# Reading an Antibody Interface on Toll-like Receptor 3

The target is Toll-like receptor 3 (TLR3), an innate immune receptor that senses double-stranded RNA; the chain used here may be only part of it.

Target sequence: MKIPSNLSLDTQVLLLQSNLISHTNGELEALVNLTELDFSQNNFSTVEAVGLRSMNHLTTLHLEENQITELPDFCLKNLSNLQELYINHNRINSISAQRLEVFTTC

Starting antibody, VH then VL: VH: EVQLEQSGAELMKPGASVKISCKATGYDFYSYYMEWIKQRPGHSLEWIGEIDTFDGETYYNEKVKGKVTFTADASSNTAYMQLSSLTSEDSAVYYCARYYEYEEYWGQGTTLTVSS VL: DIELTQSPATLSVTPGDSVSLSCRASQSINYYVHWYQQKSHESPRLLIKYAKLLASGIPSRFSGSGSGTDFTLSINSVETEDFGVYFCQQKYDDQYTFGGGTKLDIK

This is the structural model for those sequences.
Amino acid sequence: MKIPSNLSLDTQVLLLQSNLISHTNGELEALVNLTELDFSQNNFSTVEAVGLRSMNHLTTLHLEENQITELPDFCLKNLSNLQELYINHNRINSISAQRLEVFTTC
Amino acid sequence: EVQLEQSGAELMKPGASVKISCKATGYDFYSYYMEWIKQRPGHSLEWIGEIDTFDGETYYNEKVKGKVTFTADASSNTAYMQLSSLTSEDSAVYYCARYYEYEEYWGQGTTLTVSS
Amino acid sequence: DIELTQSPATLSVTPGDSVSLSCRASQSINYYVHWYQQKSHESPRLLIKYAKLLASGIPSRFSGSGSGTDFTLSINSVETEDFGVYFCQQKYDDQYTFGGGTKLDIK
Repeated sequence: MKIPSNLSLDTQVLLLQSNLISHTNGELEALVNLTELDFSQNNFSTVEAVGLRSMNHLTTLHLEENQITELPDFCLKNLSNLQELYINHNRINSISAQRLEVFTTC
Repeated sequence: EVQLEQSGAELMKPGASVKISCKATGYDFYSYYMEWIKQRPGHSLEWIGEIDTFDGETYYNEKVKGKVTFTADASSNTAYMQLSSLTSEDSAVYYCARYYEYEEYWGQGTTLTVSS
Repeated sequence: DIELTQSPATLSVTPGDSVSLSCRASQSINYYVHWYQQKSHESPRLLIKYAKLLASGIPSRFSGSGSGTDFTLSINSVETEDFGVYFCQQKYDDQYTFGGGTKLDIK
């Protein structure tokens, strides 16, 4: 499934779980009020493919049950309000799990 | 640096086929759509369609159904657009374009001339 | 297809003037409008996305407004480098379309 093209600008909670989404292409950039995004049970291979750079109000991100193989080497610093990140049930190996501990210090 | 470099100008006869390439550098080719846009001289822009370079899924303008085929080769970071059964209506500049990090990058354009 | 009607077709101005370019859609497209600039012999350049979001590297004298069917691109204090053709595009449905363009000429 693709990202819906008729989302309200006021959207605060976007539930897109259990789809076949592997990346975005800037579709969510207009949703500046977004606080919760659920992409669980999709086909993402990286966190960067989610396209979260403009979501300053995001507090909760669900990425569990995807195909993510590694965590990013740097913090998601444009997500200054992020409080919860669910990334369990992915394909992160033991080396990447050590990066998870470093990742949370942002 | 993000760049899209297209193949050179083509002079073709009616009824032939042509394949235009668009090579991407400076970002992850797998993560984004590649769009194709047509512009006849003195006319507006016309969206031809796009390919998801992650899985090869294609989306076409209904008006070019059966005329155009998109492909992508991840090993060379190159997307392709093939035009078949060329007519004079296919004479135009063709652009590839891709969105990345709040910017949209465009190739330099490929001029196609179809004449007898 | 969703038709986009741009007006005026041509707008002649002096550098320093402020201008507004219109794009009207044949049906509601919410905010799914993008604006492009194309100078002679160049590729198009994205200016505004989603009706009002300024693209990276675009000067703040450009702004976008509108929703539904009526959209406006505004240029505050036109500079000599701004002359060219301006297109709007909709990405509301899966058959993306462009307007016919507005040519911004030096007076």

All structures and binding outcomes here are computed, and none has been measured.

## The site

The antibody sits mostly on loops of the target. VH covers K2, H23, N25 and R53, while VL covers the stretch from S5 to L9 and the one from G26 to A30. Three charge pairs span the starting interface: VH E50 with target K2, VH E101 with target R53, and VL K49 with target E29. Numbering runs sequentially along each chain, so it differs from standard antibody schemes.

Each design below alters the parent, the best predicted binder so far.

## CDR-H1 and CDR-H3

What happens when two neighbors in CDR-H1 change together, VH F29→Y and VH Y30→N? The design is a better predicted binder and becomes the parent. Neither original side chain holds a steady contact with the target; Y29 and N30 both lightly touch target T46 and E48. Added polarity may suit this polar edge, though the pair can't be separated.

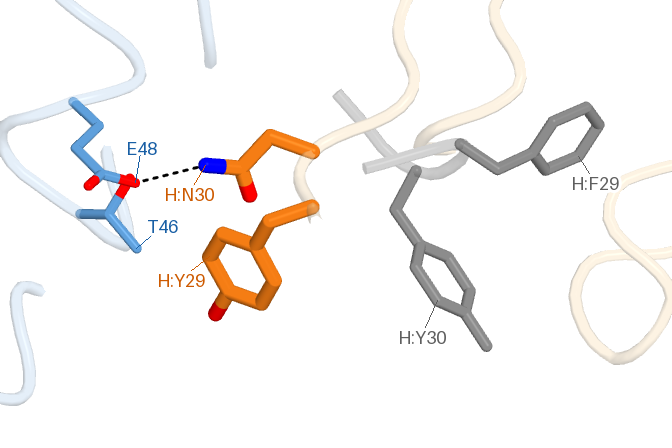
VH F29→Y and Y30→N, in orange over the old side chains in gray, near target T46 and E48 in blue. These views use one predicted model apiece and draw its polar contacts as dashes; the text counts only contacts that most of the models share.

Next, can a larger ring and a neutral side chain serve: VH Y33→W in CDR-H1 with VH E101→Q in CDR-H3? This is a far poorer predicted binder, so the parent stays. W33 still packs against target K2, H23 and N25, as Y33 did. Q101, however, swaps the salt bridge with target R53 for a hydrogen bond to target E48. Losing that charge pair is a plausible cause, but the swaps came together.

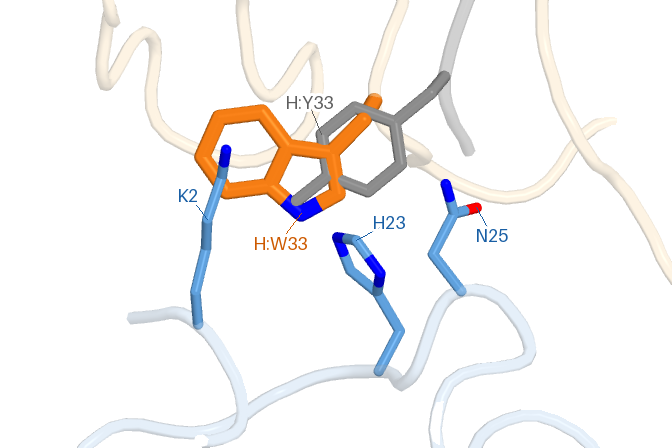
VH Y33→W beside target K2, H23 and N25.

## CDR-H2 and the light-chain loops

How does the parent respond to four swaps at once: VH F54→N in CDR-H2, VL Y31→K and Y32→N in CDR-L1, and VL L53→H in CDR-L2? It turns into a far poorer predicted binder and is kept unaltered. In the parent, F54 packs on target S22 and H23, L53 on E29 and A30, and the two tyrosines bond to the backbone of L7 and S5. The model finds no reliable placement for the new design, so its contacts can't be read. The swaps remove much nonpolar and aromatic surface, which may contribute.

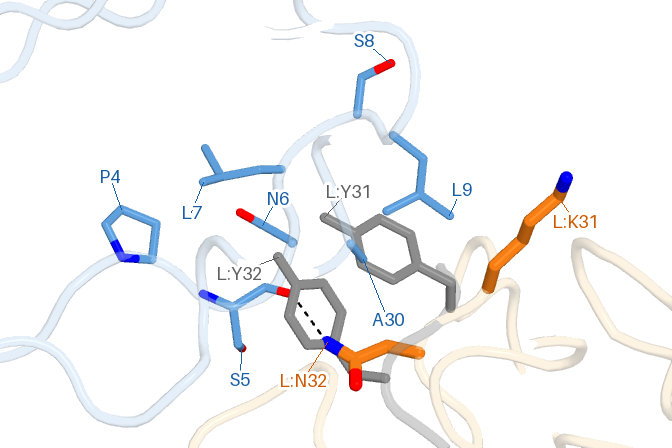
VL Y31→K and Y32→N, with target residues P4 to L9 and A30.

What if only VH changes, with Y29→D in CDR-H1 and F54→L in CDR-H2? The design is an equally good predicted binder, near enough, and the parent stays. D29 loses the light touch on target T46 and E48, and L54 only grazes S22 and H23, where F54 packed. Small gains elsewhere, such as VH Y99 packing on target E29, may offset these losses.

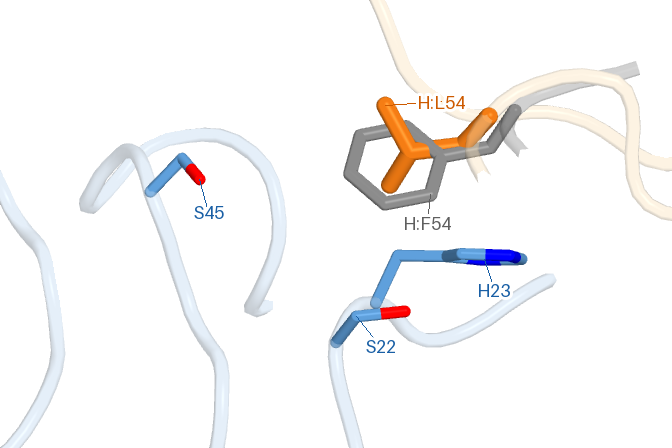
VH F54→L near target S22, H23 and S45.

Can CDR-H2 be recast with VH E50→D, D52→H and D55→F, alongside VL Y31→F in CDR-L1? The result is a far poorer predicted binder, and the parent is retained. The parent's E50 pairs with target K2, D52 bonds to and packs on H23, and D55 has no steady contact. VL Y31 bonds to the backbone of L7 and packs on L7, L9 and A30. The new pose is too uncertain to compare, but F31 has no hydroxyl with which to keep its hydrogen bond.

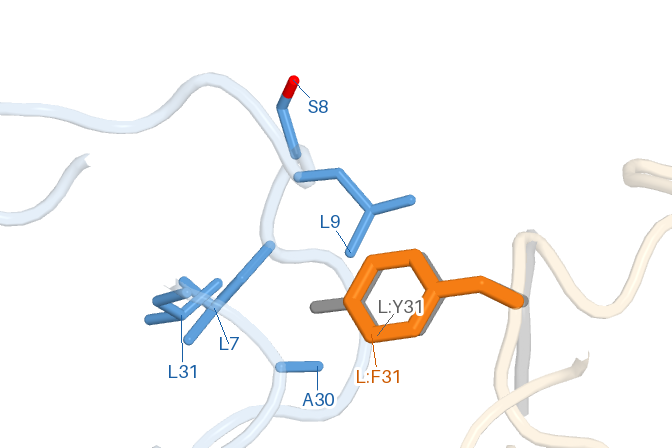
VL Y31→F with target L7, S8, L9, A30 and L31.

## Tyrosines on both chains

Do two VH tyrosines need their hydroxyls, in Y32→F of CDR-H1 and Y99→F of CDR-H3? Without them the design is a poorer predicted binder, and the parent stands. F99 still packs on target N25 and G26 but loses the hydrogen bond to E29. F32 merely brushes H23, where Y32 packed on both H23 and A49. The lost polar contact at E29 is a likely factor, though not an isolated one.

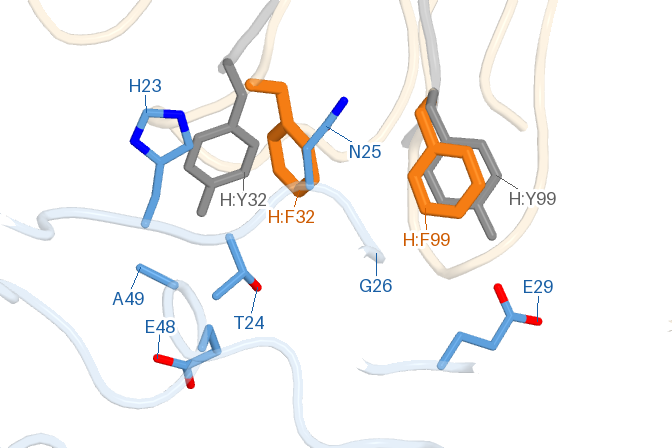
VH Y99→F and Y32→F, with target H23 to G26, E29, E48 and A49.

What follows from VH Y33→W combined with three VL swaps, Y32→S, K49→Y and Y50→F? A far poorer predicted binder, so nothing is carried forward. Beforehand, VH Y33 packs on target K2, H23 and N25; VL Y32 bonds to the backbone of S5, VL Y50 to that of G26, and VL K49 pairs with E29. No dependable pose replaces these contacts. Y49 has no positive charge to offer E29, which may be part of the cost.

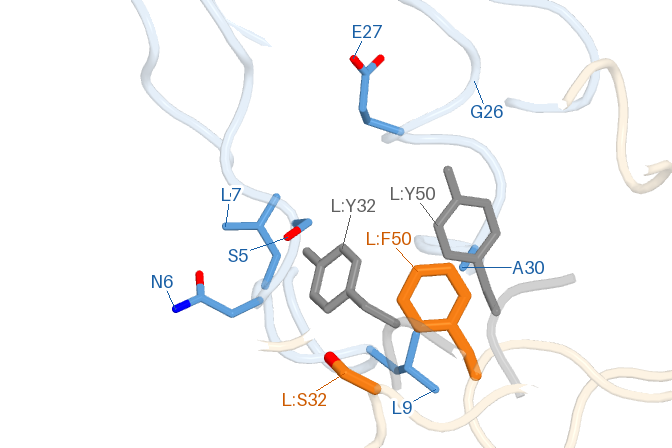
VL Y50→F and Y32→S, with target S5, N6, L7, L9, G26, E27 and A30.

Could arginine work in CDR-H2, with VH Y59→R, while VL takes Y31→F, Y50→N and K52→R? This too is a far poorer predicted binder, and the parent is unchanged. Y59 packs on target K2, VL Y31 and Y50 bond to the backbone of L7 and G26, and K52 just grazes L9. Again the modeled pose is unreliable. R59 would bring positive charge toward positive K2, a possible penalty among four swaps.

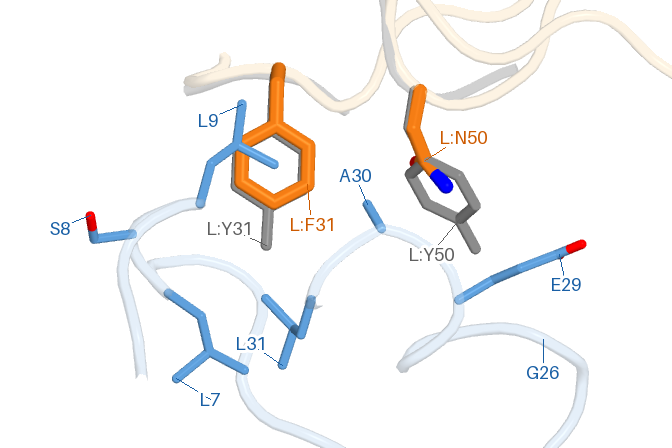
VL Y31→F and Y50→N, with target L7, S8, L9, G26, E29, A30 and L31.

And what of VH D28→T, Y29→F and N30→Y in CDR-H1, together with VL Y32→P in CDR-L1? The outcome is a poorer predicted binder; the parent remains. T28, like D28, has no steady target contact. F29 loses its light touch, while Y30 gains packing on target T46. P32 gives up both the packing on S5 and the hydrogen bond to its backbone. Proline's side chain can't form such a bond, which may outweigh the gain at T46.

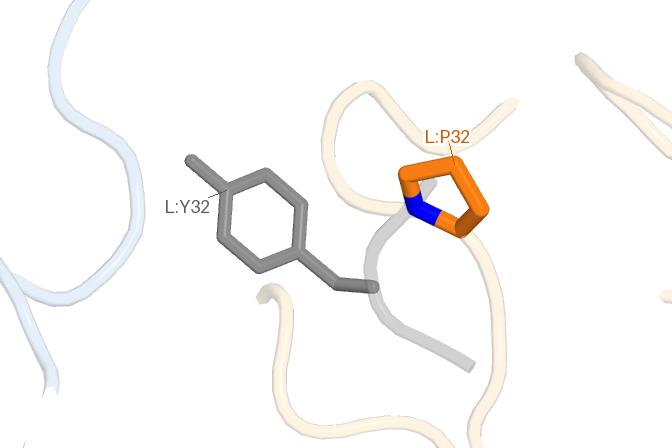
VL Y32→P, with no target residue close enough to be drawn.

## CDR-H3 beside E29 and R53

What do VH S31→N and Y102→E do alongside VL Y92→H and Q95→P in CDR-L3? Together they make a better predicted binder, the new parent. N31 now packs on target H23. H92 keeps the backbone hydrogen bond to S5, and position 95 touches nothing before or after. E102 is less obvious: it loses Y102's hydrogen bonds to the backbone of R53 and S54 and lies near like-charged E29, yet still packs on R53. Its negative charge may suit positive R53, but no single swap can claim the gain.

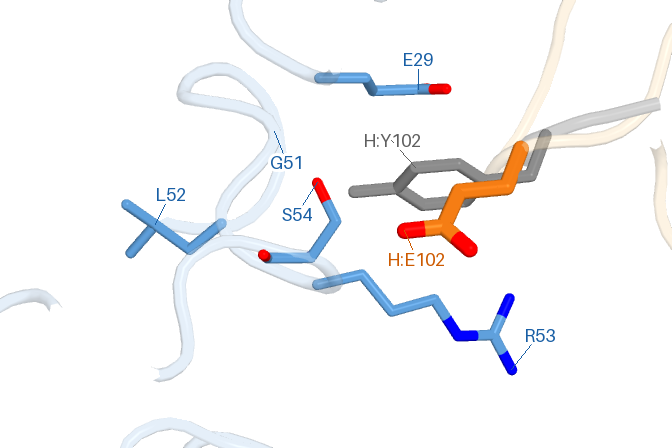
VH Y102→E with target E29, G51, L52, R53 and S54.

Will extra charge help at VH Y29→E, VL Y50→R, VL L53→E and VL D93→E? The design is a far poorer predicted binder, leaving the parent in place. The antibody shifts on the target, and all four new side chains lack steady contacts. Gone are VH Y29's packing on target E48, VL Y50's bonds to the backbone of G26 and E27, and VL L53's packing on E29 and A30. New hydrogen bonds from VH N30 and N31 don't make up for this. Acids placed near target E48 and E29 probably meet repulsion.

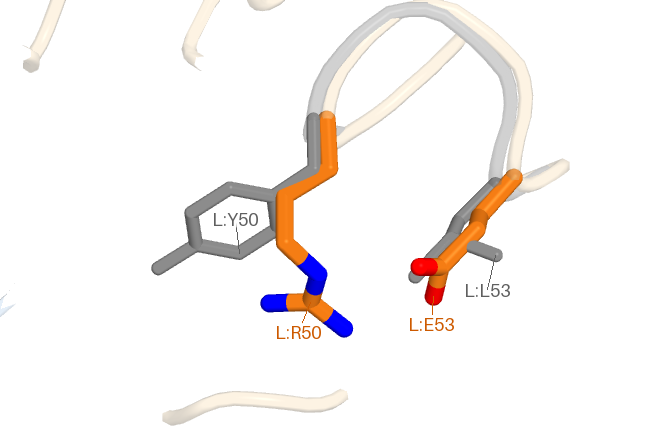
VL Y50→R and L53→E, with no target residue close enough to be drawn.

## CDR-H1 over H23 and N25

Can CDR-H1 take a positive charge and a smaller side chain, through VH D28→R and Y33→T? It can: this is a better predicted binder and the new parent. R28 forms a salt bridge with target E48, where D28 had no steady contact. T33 gives up Y33's packing on K2, H23 and N25 but hydrogen-bonds to H23 and N25. Opposite charges at E48 offer a sensible explanation, though T33 may contribute too.

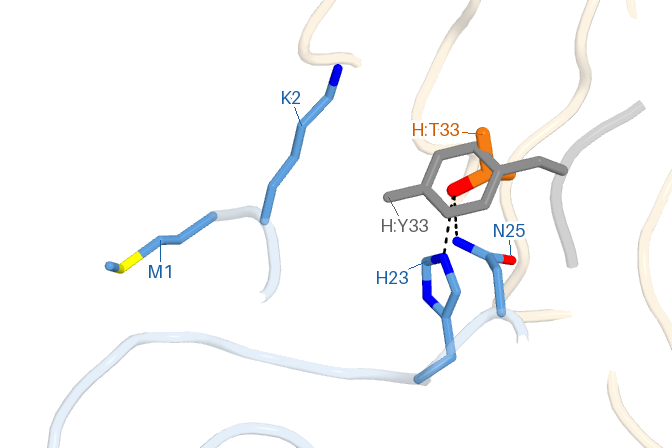
VH Y33→T with target M1, K2, H23 and N25.

What if VH takes Y32→N, T33→N, E57→M and E102→Y? That gives a far poorer predicted binder, and the parent holds. On paper, contacts increase: N32 bonds to the backbone of target T24, N33 still bonds to H23 and now packs on N25, and Y102 packs on E29, G51 and R53. M57 loses only a light touch on M1. But VH E101 no longer pairs with R53, a loss that may outweigh the additions.

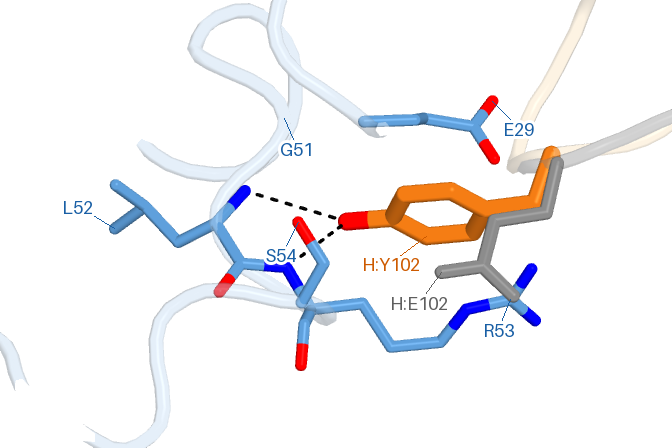
VH E102→Y with target E29, G51, L52, R53 and S54.

## The light-chain surface, with VH partners

How do VH R28→K and Y59→D fare with VL Y31→I and Y50→T? As a far poorer predicted binder, so the parent carries on. K28 loses the salt bridge with target E48, although D59 gains one with K2. I31 keeps packing on L9 but not A30, and T50 reaches nothing. Neither I31 nor T50 retains its tyrosine's hydrogen bonds to the target backbone, a likely share of the loss.

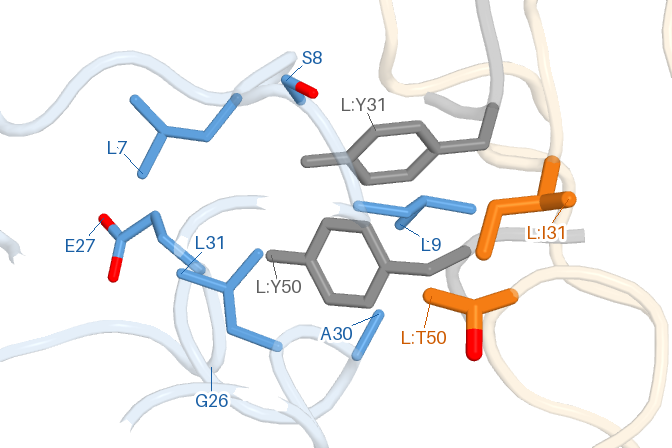
VL Y31→I and Y50→T, with target L7, S8, L9, G26, E27, A30 and L31.

What if VL alone changes, with Y31→S, Y32→M, K49→L and L53→F? The design is a far poorer predicted binder and is set aside. S31 only brushes target L9, and M32 packs on S5 without Y32's hydrogen bonds to the backbone of S5, N6 and L7. L49 can't pair with E29. F53 still packs on A30 and adds V32. Lost polarity and charge probably cost more than that added packing returns.

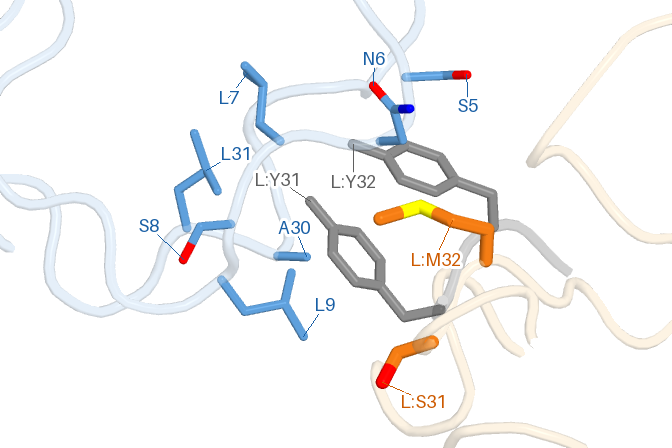
VL Y32→M and Y31→S, with target S5 to L9, A30 and L31.

Finally, does a modest pair, VH Y32→Q and VL L53→V, leave binding intact? No, it is a far poorer predicted binder, and the parent stays. Q32 lightly touches target H23, just as Y32 did. V53 only grazes E29 and A30, where the larger L53 packs. These small differences don't fully explain so large a drop.

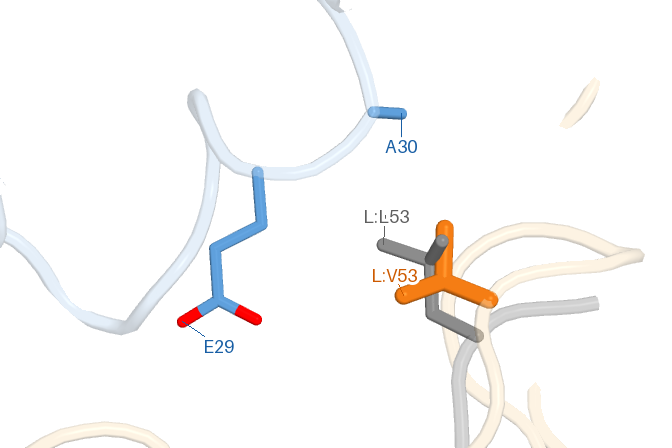
VL L53→V with target E29 and A30.

## The whole interface

The best design overall is the one that introduced VH R28 and T33, a far better predicted binder than the start. It also keeps VH Y29, N30, N31 and E102, and VL H92 and P95.

Final antibody, VH then VL: VH: EVQLEQSGAELMKPGASVKISCKATGYRYNNYTMEWIKQRPGHSLEWIGEIDTFDGETYYNEKVKGKVTFTADASSNTAYMQLSSLTSEDSAVYYCARYYEEEEYWGQGTTLTVSS VL: DIELTQSPATLSVTPGDSVSLSCRASQSINYYVHWYQQKSHESPRLLIKYAKLLASGIPSRFSGSGSGTDFTLSINSVETEDFGVYFCQQKHDDPYTFGGGTKLDIK

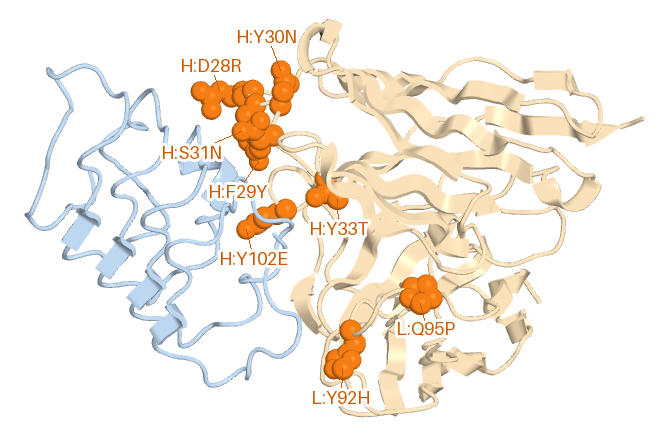
The final complex, with the target pale blue, the antibody pale orange and the side chains that differ from the start as orange spheres.

## What this target wants from a binder

The predictions favor tyrosines at VL 31, 32 and 50, where rings pack and hydroxyls reach the target backbone. Every group of swaps that altered one of them did worse. They also favor leucine at VL 53: histidine, glutamate, phenylalanine and valine all appeared in far poorer designs.

Charge should be matched: acids at VH 50 and 101 facing target K2 and R53, lysine at VL 49 facing E29, and arginine at VH 28 facing E48. Tyrosine at VH 99 both packs and bonds to E29. VH 33 seems to prefer threonine to tryptophan or asparagine, and VH 102 glutamate to tyrosine, but these swaps always had company. VH 54 tolerates leucine in one pairing.

What to avoid is stripping the VL tyrosines, breaking a charge pair, or adding acids beside E29 and E48 without a clear partner. VH E102 shows that last caution isn't absolute. Most swaps were tested in groups, so these remain leanings rather than rules.